Client: The target is a glutathione-dependent formaldehyde-activating enzyme from Gammaproteobacteria: MNESISGQCHCGSIQWTATLPHKRALNCHCNMCRSLSGADYSSWIVIPSEQFSIMFGHEYVTEYQATESFSKSFCKKCGSTVNCINDDKFPNHIYITKGNVSTHFNIPAEIQVFTKFKADWVEVDKNIPIFN

The starting antibody Fv, numbered sequentially along each chain, is: VH: QVQLQQPGAELVKPGASVKLSCKASGYISDYAFMHWVKQRPGRGLEWIGRIIPHSGDTAYNEKFKSKATLQVDKPSSTAYMQLSSLTSEDSAVYYCARTQIINGGVIDYWGQGTTLTVSS VL: QAVVTQESALTTSPGETVTLTCRSSTGAITKKDNANWVQEKPDHLFTGLIGGTSNRTPGVPARFSGSLIGDKAALTITGGQTEDEAIYFCALGTADNMVFGGGTKLTVL

Backbone model:
Amino acid sequence: MNESISGQCHCGSIQWTATLPHKRALNCHCNMCRSLSGADYSSWIVIPSEQFSIMFGHEYVTEYQATESFSKSFCKKCGSTVNCINDDKFPNHIYITKGNVSTHFNIPAEIQVFTKFKADWVEVDKNIPIFN
Amino acid sequence: QVQLQQPGAELVKPGASVKLSCKASGYISDYAFMHWVKQRPGRGLEWIGRIIPHSGDTAYNEKFKSKATLQVDKPSSTAYMQLSSLTSEDSAVYYCARTQIINGGVIDYWGQGTTLTVSS
Amino acid sequence: QAVVTQESALTTSPGETVTLTCRSSTGAITKKDNANWVQEKPDHLFTGLIGGTSNRTPGVPARFSGSLIGDKAALTITGGQTEDEAIYFCALGTADNMVFGGGTKLTVL
């Protein structure tokens, strides 16, 4: 039996589930991730697309195409990120923001990327491998 | 085990308002949706609306939009539905029911229903 | 306004397989409609059986299964039992709406 996690946007209109195992868990410090989230870095769980399902709120899902290969889906009612797609890196996969997971889970970051672009005030975990 | 507790009956006069309660045994903020459903003999089930306990966000069946108001009190884990300007058409059994996402979006907990009688 | 249509009544026997169906007036039912199956037994006892088209509620017997068959949602009872005599409602919904079918009265003889 595969474990599942679930989450929602801030207003709760979009509700999703994902089955495990995940493909990758990573922290991204690139300028695009910082800009798209408005946070110091983005913490992602990468899941095969067939393992991710939006259960409710499809009508609130709005997509912003940030580059030819990278898109962000968010709730048009409250603005929360739902998922991202990055076809250059992980075709047929969904990126889930760890902060939106509402169920208990423990999937620590396995890699961190683009740390040369990290915010000046952020300290990165030395025990997490860096891949750029 | 009863997971959603509702009073068994309410008797009210036409023109009045009533506030029906639904007490959750767990932490109501973890629910995806709390629904309210009307049942009259021979009329099946009518969805009134739902509230998202996490945010307080509501959505209503257009038929009930001016009739019902949904609320949640998080500290007491209690959902409420207020019905206004009552008429005999409002006499029915009213249920609260939750949607649970982790089990695939199932409506798994149902209250036992409150029988509302609107009578002079 | 979607209208959700179910068989009004079906009869089966213990040990037999029966399939209840659910149709939407707006078109084919998909996973986005999050089909639910709810059982009503006497004295207004409601039990959620299936959500998300096919996901069984924990504790619901394995003889109950949900699926999509053609344009319809389906509840299949494999090896039905006398205690399965009940009214079965289909519900379709989004985050902002839900519509119940008229219910199917299942008689087990």
């Amino acid at each position: 039996m595969n474990e599942s996690i679930s989450g929602q946007c801030h207003c709760g209109s979009i509700q999703w589930t994902a089955t495990l195992p995940h493909k990758r868990a990573l922290n991204c410090h690139c300028n695009m991730c910082r800009s798209l989230s408005g946070a110091d870095y983005s913490s992602w769980i990468v899941i095969p697309s067939e393992q991710f399902s939006i259960m409710f709120g499809h009508e609130y899902v709005t997509e912003y195409q940030a580059t030819e290969s990278f898109s962000k889906s968010f709730c048009k009612k409250c603005g929360s990120t739902v998922n991202c797609i990055n076809d250059d890196k992980f075709p047929n996969h969904i990126y889930i923001t760890k902060g939106n997971v509402s169920t208990h889970f423990n999937i620590p970051a396995e890699i961190q990327v683009f740390t040369k672009f990290k915010a000046d005030w952020v300290e990165v975990d030395k025990n997490i491998p860096i891949f750029n | 085990q009863v997971q959603l507790q509702q009073p068994g009956a309410e008797l009210v006069k036409p023109g009045a308002s009533v506030k029906l309660s639904c007490k959750a045994s767990g932490y109501i903020s973890d629910y995806a949706f709390m629904h309210w459903v009307k049942q009259r003999p021979g009329r099946g089930l009518e969805w009134i609306g739902r509230i998202i306990p996490h945010s307080g966000d509501t959505a209503y069946n257009e038929k009930f939009k001016s009739k019902a108001t949904l609320q949640v009190d998080k500290p007491s884990s209690t959902a409420y539905m207020q019905l206004s300007s009552l008429t005999s058409e409002d006499s029915a059994v009213y249920y609260c029911a939750r949607t649970q996402i982790i089990n695939g979006g199932v409506i798994d907990y149902w209250g036992q229903g409150t029988t509302l009688t609107v009578s002079s | 306004q979607a209208v959700v249509t179910q068989e009004s009544a079906l009869t089966t026997s213990p040990g037999e397989t029966v399939t209840l169906t659910c149709r939407s007036s707006t078109g084919a039912i998909t996973k986005k409609d999050n089909a639910n199956w709810v059982q009503e037994k006497p004295d207004h006892l409601f039990t959620g059986l299936i959500g998300g088209t096919s996901n069984r509620t924990p504790g619901v017997p394995a003889r109950f299964s949900g699926s999509l068959i053609g344009d319809k949602a389906a509840l299949t009872i494999t090896g039905g039992q006398t205690e399965d005599e009940a009214i079965y409602f289909c519900a379709l919904g989004t985050a902002d709406n839900m519509v119940f079918g008229g219910g199917t009265k299942l008689t087990v003889l």

Consultant: Every structure and binding outcome here comes from prediction, not measurement.

Client: What does light G93E, in CDR-L3, do?

Consultant: It outperforms the starting design in silico and becomes the incumbent. Gly93 has no steady contact with the target, whereas Glu93 rests against Phe56, on a target strand. Light Asn34 also gains a hydrogen bond to the backbone of target Met55. The added side chain probably fills space beside the aromatic ring.

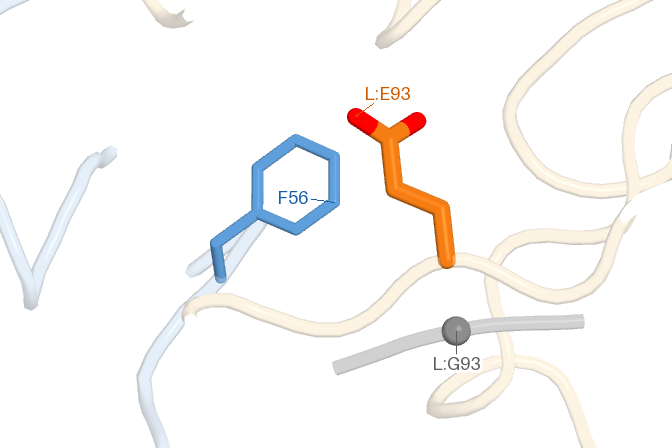
Light G93E beside target Phe56, with the old side chain in gray, the new one in orange and target residues in blue. Only one of the repeated predictions is pictured each time, with dashes for its possible hydrogen bonds; only those that persist from model to model count as bonds in the text.

Client: And light A95K, in the same loop?

Consultant: The calculation strongly disfavors it. Ala95 only grazes target Ser13, Phe56, Gly57 and Glu59. Lysine lies against Glu59 without forming a salt bridge, and heavy His54 and Ala32 lose hydrogen bonds to the target. I suspect a long side chain here shifts the whole binder.

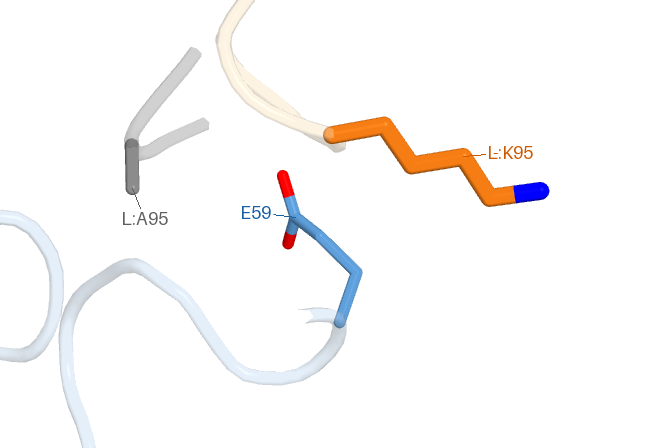
Light A95K and target Glu59, with the old binder laid onto the new pose.

Client: How does light K32L in CDR-L1 fare?

Consultant: It comes out level in the prediction, so the incumbent stays. Lysine and leucine both lean on His58, in a target helix, which suggests that this contact needs the carbon chain more than the charge.

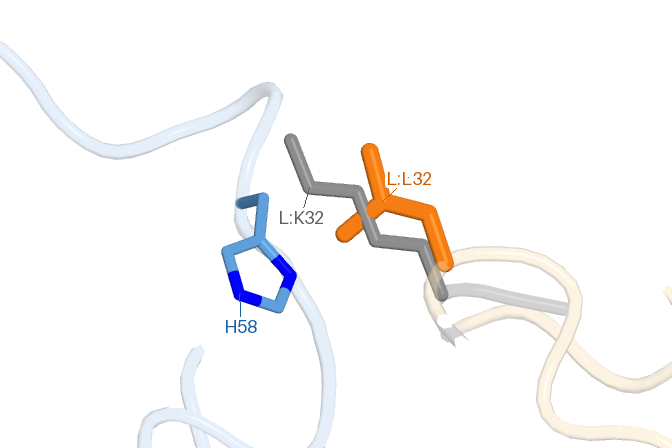
Light K32L next to target His58.

Client: What about light T94I, in CDR-L3?

Consultant: That mutant is a much poorer predicted binder. Thr94 just brushes target Phe56, and isoleucine makes no steady contact. Across the interface, heavy Tyr31 picks up contacts while heavy Ala32 and His54 lose some. The hydroxyl may help shape the loop, but the contacts leave so large a drop unexplained.

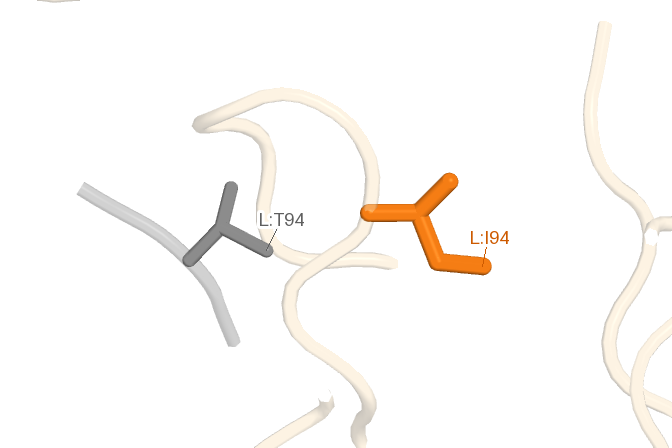
Light T94I, with the old binder laid onto the new pose and no target residue near enough to draw.

Client: Two residues along, what happens with light D96G?

Consultant: It falls far behind in the prediction. Asp96 touches and hydrogen-bonds to target Tyr60, though it sits close to the like charge of Glu59. Glycine removes that repulsion and bonds to Glu59 through its backbone, but gives up Tyr60. Losing the side chain, and perhaps loosening the loop, seems to outweigh the relief.

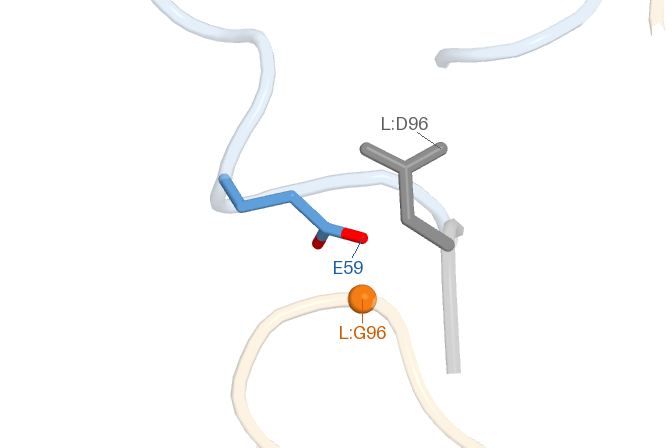
Light D96G and target Glu59, with the old binder laid onto the new pose.

Client: Suppose we reverse the charge at light position 93, with E93R?

Consultant: It underperforms by a wide margin in silico. Arginine meets target Phe56 as glutamate does, but heavy Thr99 loses its contact with that ring, and heavy Ala32 its bond to target Gln15. Either the extra length or the positive charge could be responsible.

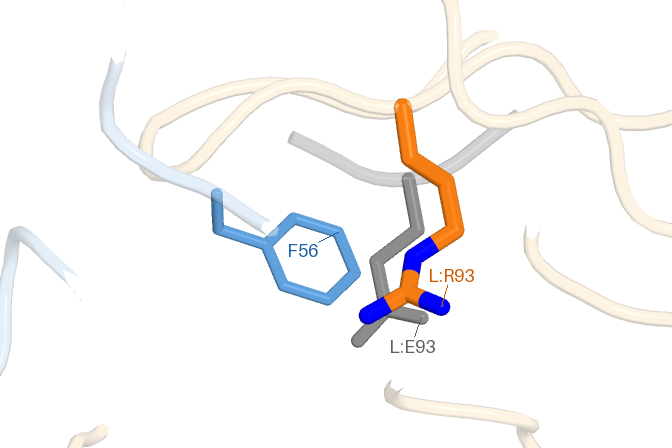
Light E93R against target Phe56.

Client: What does heavy D57Y do in CDR-H2?

Consultant: The calculation disfavors it. Asp57 forms a salt bridge with Lys77, in a target loop. Tyrosine trades that for a hydrogen bond to target His10 and packing on His10 and Cys11, while heavy His54 loses its own bond to His10. The charge pair appears to be worth more than the ring's new contacts.

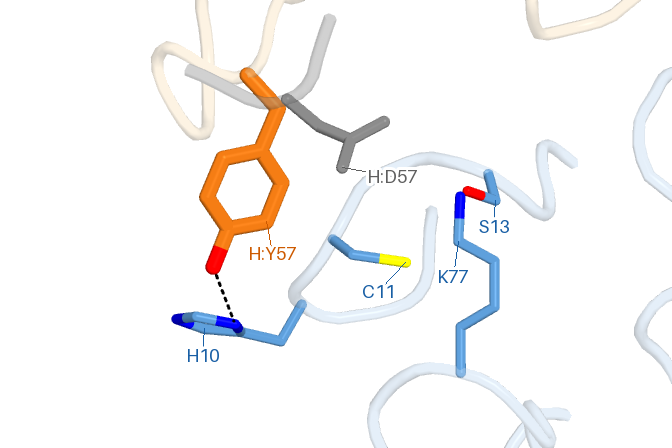
Heavy D57Y with target His10, Cys11, Ser13 and Lys77.

Client: And heavy H54N, also in CDR-H2?

Consultant: Predicted binding is essentially unchanged, and the incumbent remains. His54 sits against target Gln8 and His10 and hydrogen-bonds to the His10 backbone. Asparagine keeps only Gln8, so the His10 contacts seem dispensable in this setting.

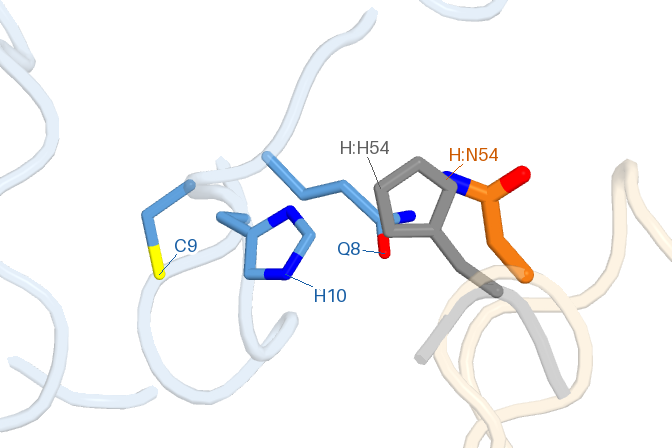
Heavy H54N near target Gln8, Cys9 and His10.

Client: Back in CDR-L3, how does light D96L do?

Consultant: It is a poorer predicted binder than the incumbent. Leucine lies against target Glu59 and Tyr60 and ends the charge repulsion, but it cannot replace aspartate's hydrogen bond to Tyr60. A purely hydrophobic side chain probably suits these polar neighbors badly.

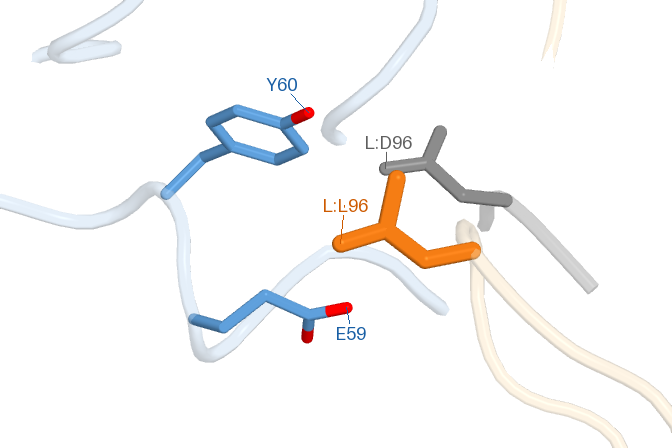
Light D96L beside target Glu59 and Tyr60.

Client: What about light D96S?

Consultant: This mutant comes out ahead in the prediction and is the new incumbent. Serine gives up aspartate's hydrogen bond to target Tyr60 but still touches that residue, and it bonds to Glu59 through both side chain and backbone. A small, neutral hydroxyl plausibly turns a repelling neighbor into a partner, with a side-chain bond that glycine and leucine cannot offer. Heavy Tyr31 also gains target Gln8, Gly12 and Gln15 as heavy Ala32 and His54 lose contacts, but a similar shift accompanies T94I and D96G, so it is unlikely to explain the gain.

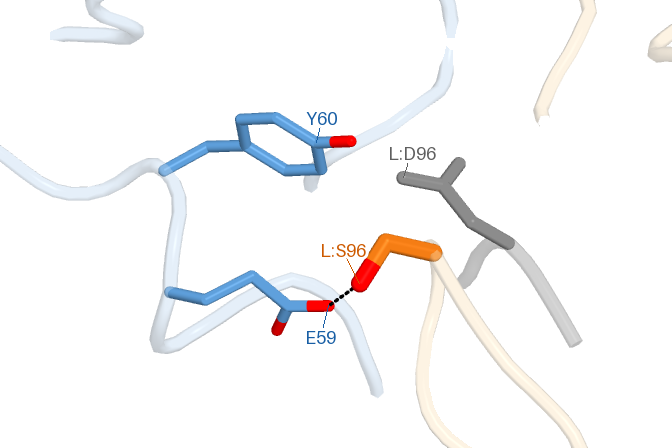
Light D96S with target Glu59 and Tyr60.

Client: With Ser96 in place, what does light E93W do?

Consultant: It is heavily disfavored by the calculation. Tryptophan contacts target Phe56, as glutamate does, but light Thr94 loses a hydrogen bond to Glu59, light Ala95 leaves Ser13, and heavy Ile101 leaves Gln15. Taken with arginine, this suggests that reaching Phe56 is not enough and that larger side chains disturb their neighbors.

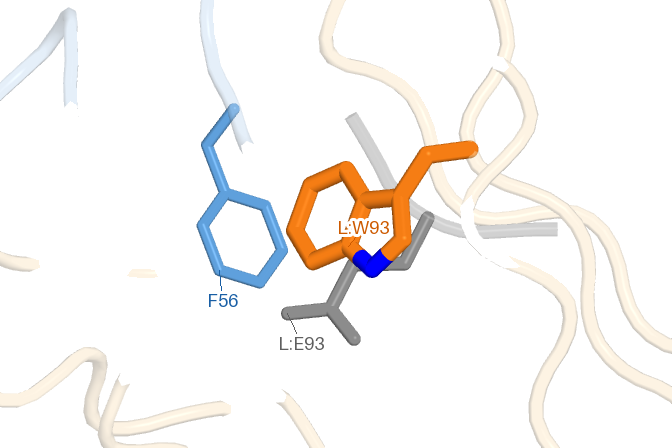
Light E93W against target Phe56.

Client: And light T94G, next door?

Consultant: It trails the incumbent by a long way in silico. Thr94 now hydrogen-bonds to target Glu59, whereas glycine only skims Phe56. The backbone bonds from light Ala95 and Ser96 to Glu59 also disappear. Since isoleucine fares badly too, I infer that threonine both sets the loop's shape and supplies a useful hydroxyl.

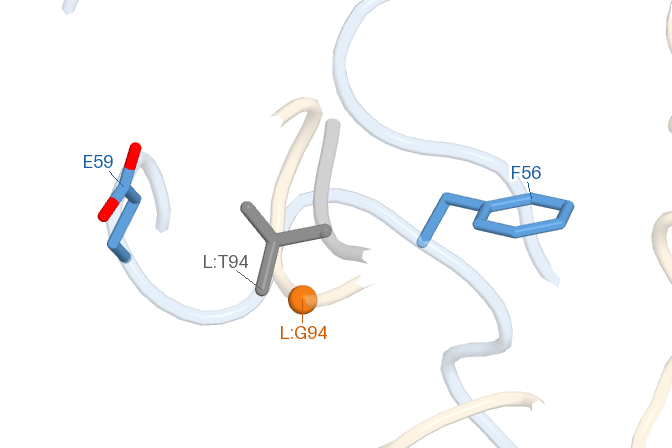
Light T94G with target Phe56 and Glu59.

Client: How does light N34V in CDR-L1 turn out?

Consultant: It is a far poorer predicted binder. Asn34 hydrogen-bonds to the backbone of target Met55 and sits against Phe56. Valine's side chain cannot make that bond, which may be the cause, but the mutant's placement on the target is too uncertain to read its contacts.

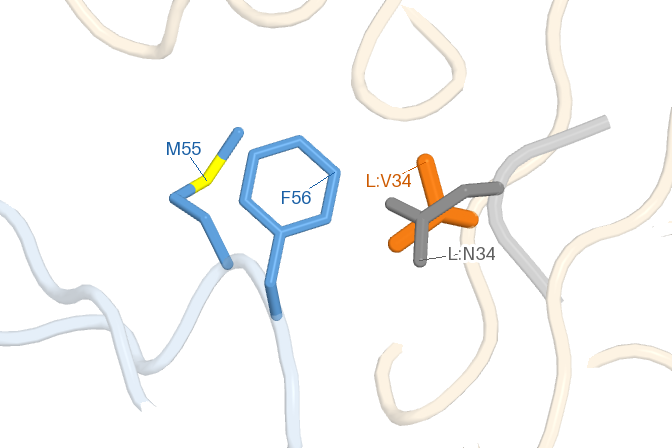
Light N34V near target Met55 and Phe56.

Client: What about heavy Y31L, in CDR-H1?

Consultant: The calculation finds little to choose between them, so Tyr31 stays. Tyrosine covers target Gln8 and Gly12, and its backbone bonds to Gln15. Leucine instead meets Ser6, Gly7, Gln8 and Ser102. Heavy His54 regains its bond to target His10, while heavy Asp57 loses one to Ser13. These exchanges appear to balance.

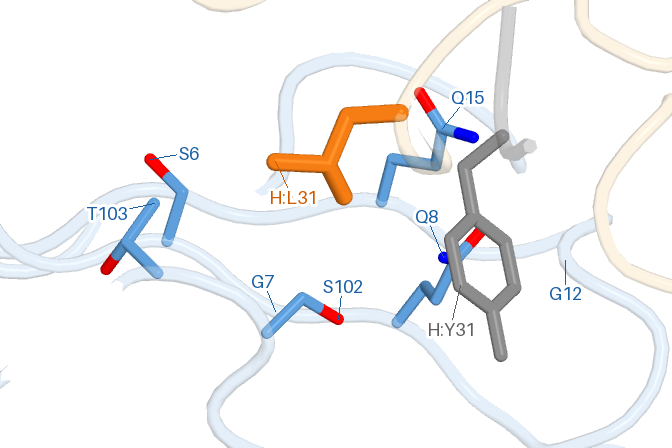
Heavy Y31L among target Ser6, Gly7, Gln8, Gly12, Gln15, Ser102 and Thr103.

Client: What does heavy H54N do now that light Ser96 is present?

Consultant: This time it underperforms in silico. His54 now only brushes target His10, and asparagine scarcely reaches Gln8. Heavy Tyr31, however, loses its contacts with Gln8, Gly12 and Gln15, while heavy Ala32 regains its bond to Gln15. The cost looks indirect, and it shows that a mutation neutral in one background can hurt in another.

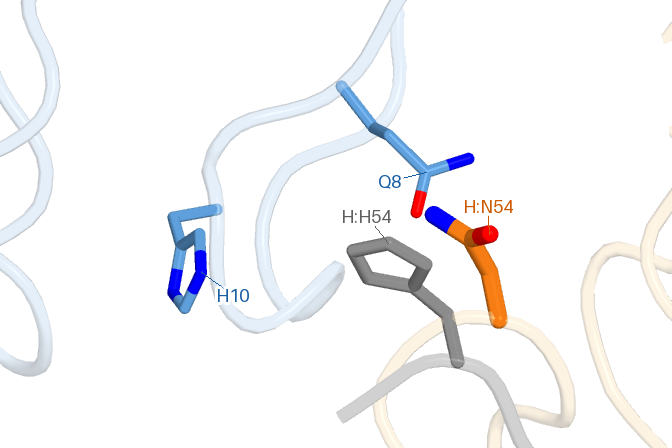
Heavy H54N near target Gln8 and His10.

Client: Which design is best overall?

Consultant: The one carrying light G93E and D96S. It far outperforms the starting design in silico, although the predicted interface is only moderately confident. Its sequence is: VH: QVQLQQPGAELVKPGASVKLSCKASGYISDYAFMHWVKQRPGRGLEWIGRIIPHSGDTAYNEKFKSKATLQVDKPSSTAYMQLSSLTSEDSAVYYCARTQIINGGVIDYWGQGTTLTVSS VL: QAVVTQESALTTSPGETVTLTCRSSTGAITKKDNANWVQEKPDHLFTGLIGGTSNRTPGVPARFSGSLIGDKAALTITGGQTEDEAIYFCALETASNMVFGGGTKLTVL

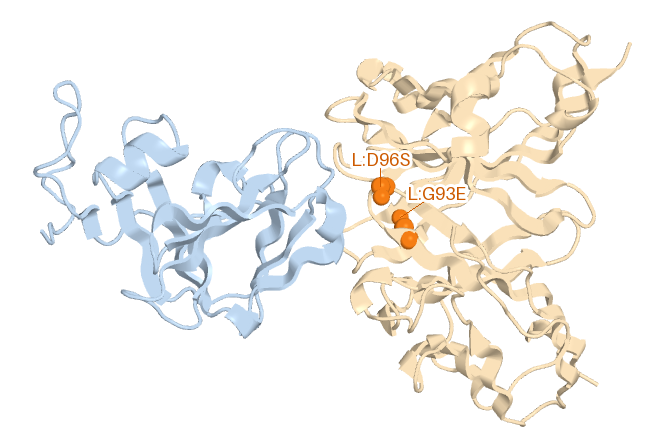
The final complex, with the target in pale blue, the binder in pale orange and the side chains that differ from the start as orange spheres.

Client: So what does this target want from a binder?

Consultant: The predictions favor surrounding target Phe56, here with heavy Phe33, Thr99 and Ile101 and light Asn34, Glu93 and Ala95. Light position 93 does best with glutamate among the residues tried, and light 34 with asparagine, whose amide can bond to the Met55 backbone. At target Glu59 and Tyr60, they favor small, neutral hydrogen-bond donors, light Thr94 and Ser96, with a compact alanine between them. Target Lys77 is better matched by an acid, heavy Asp57, than by tyrosine. Light 32 and heavy 31 both tolerate leucine, while heavy His54 is best kept once Ser96 is present.

They disfavor bulky residues at light 93, lysine at 95, glycine or aliphatic side chains at 94 and 96, and valine at 34. An acid at light 96, beside target Glu59, is also less favored than serine.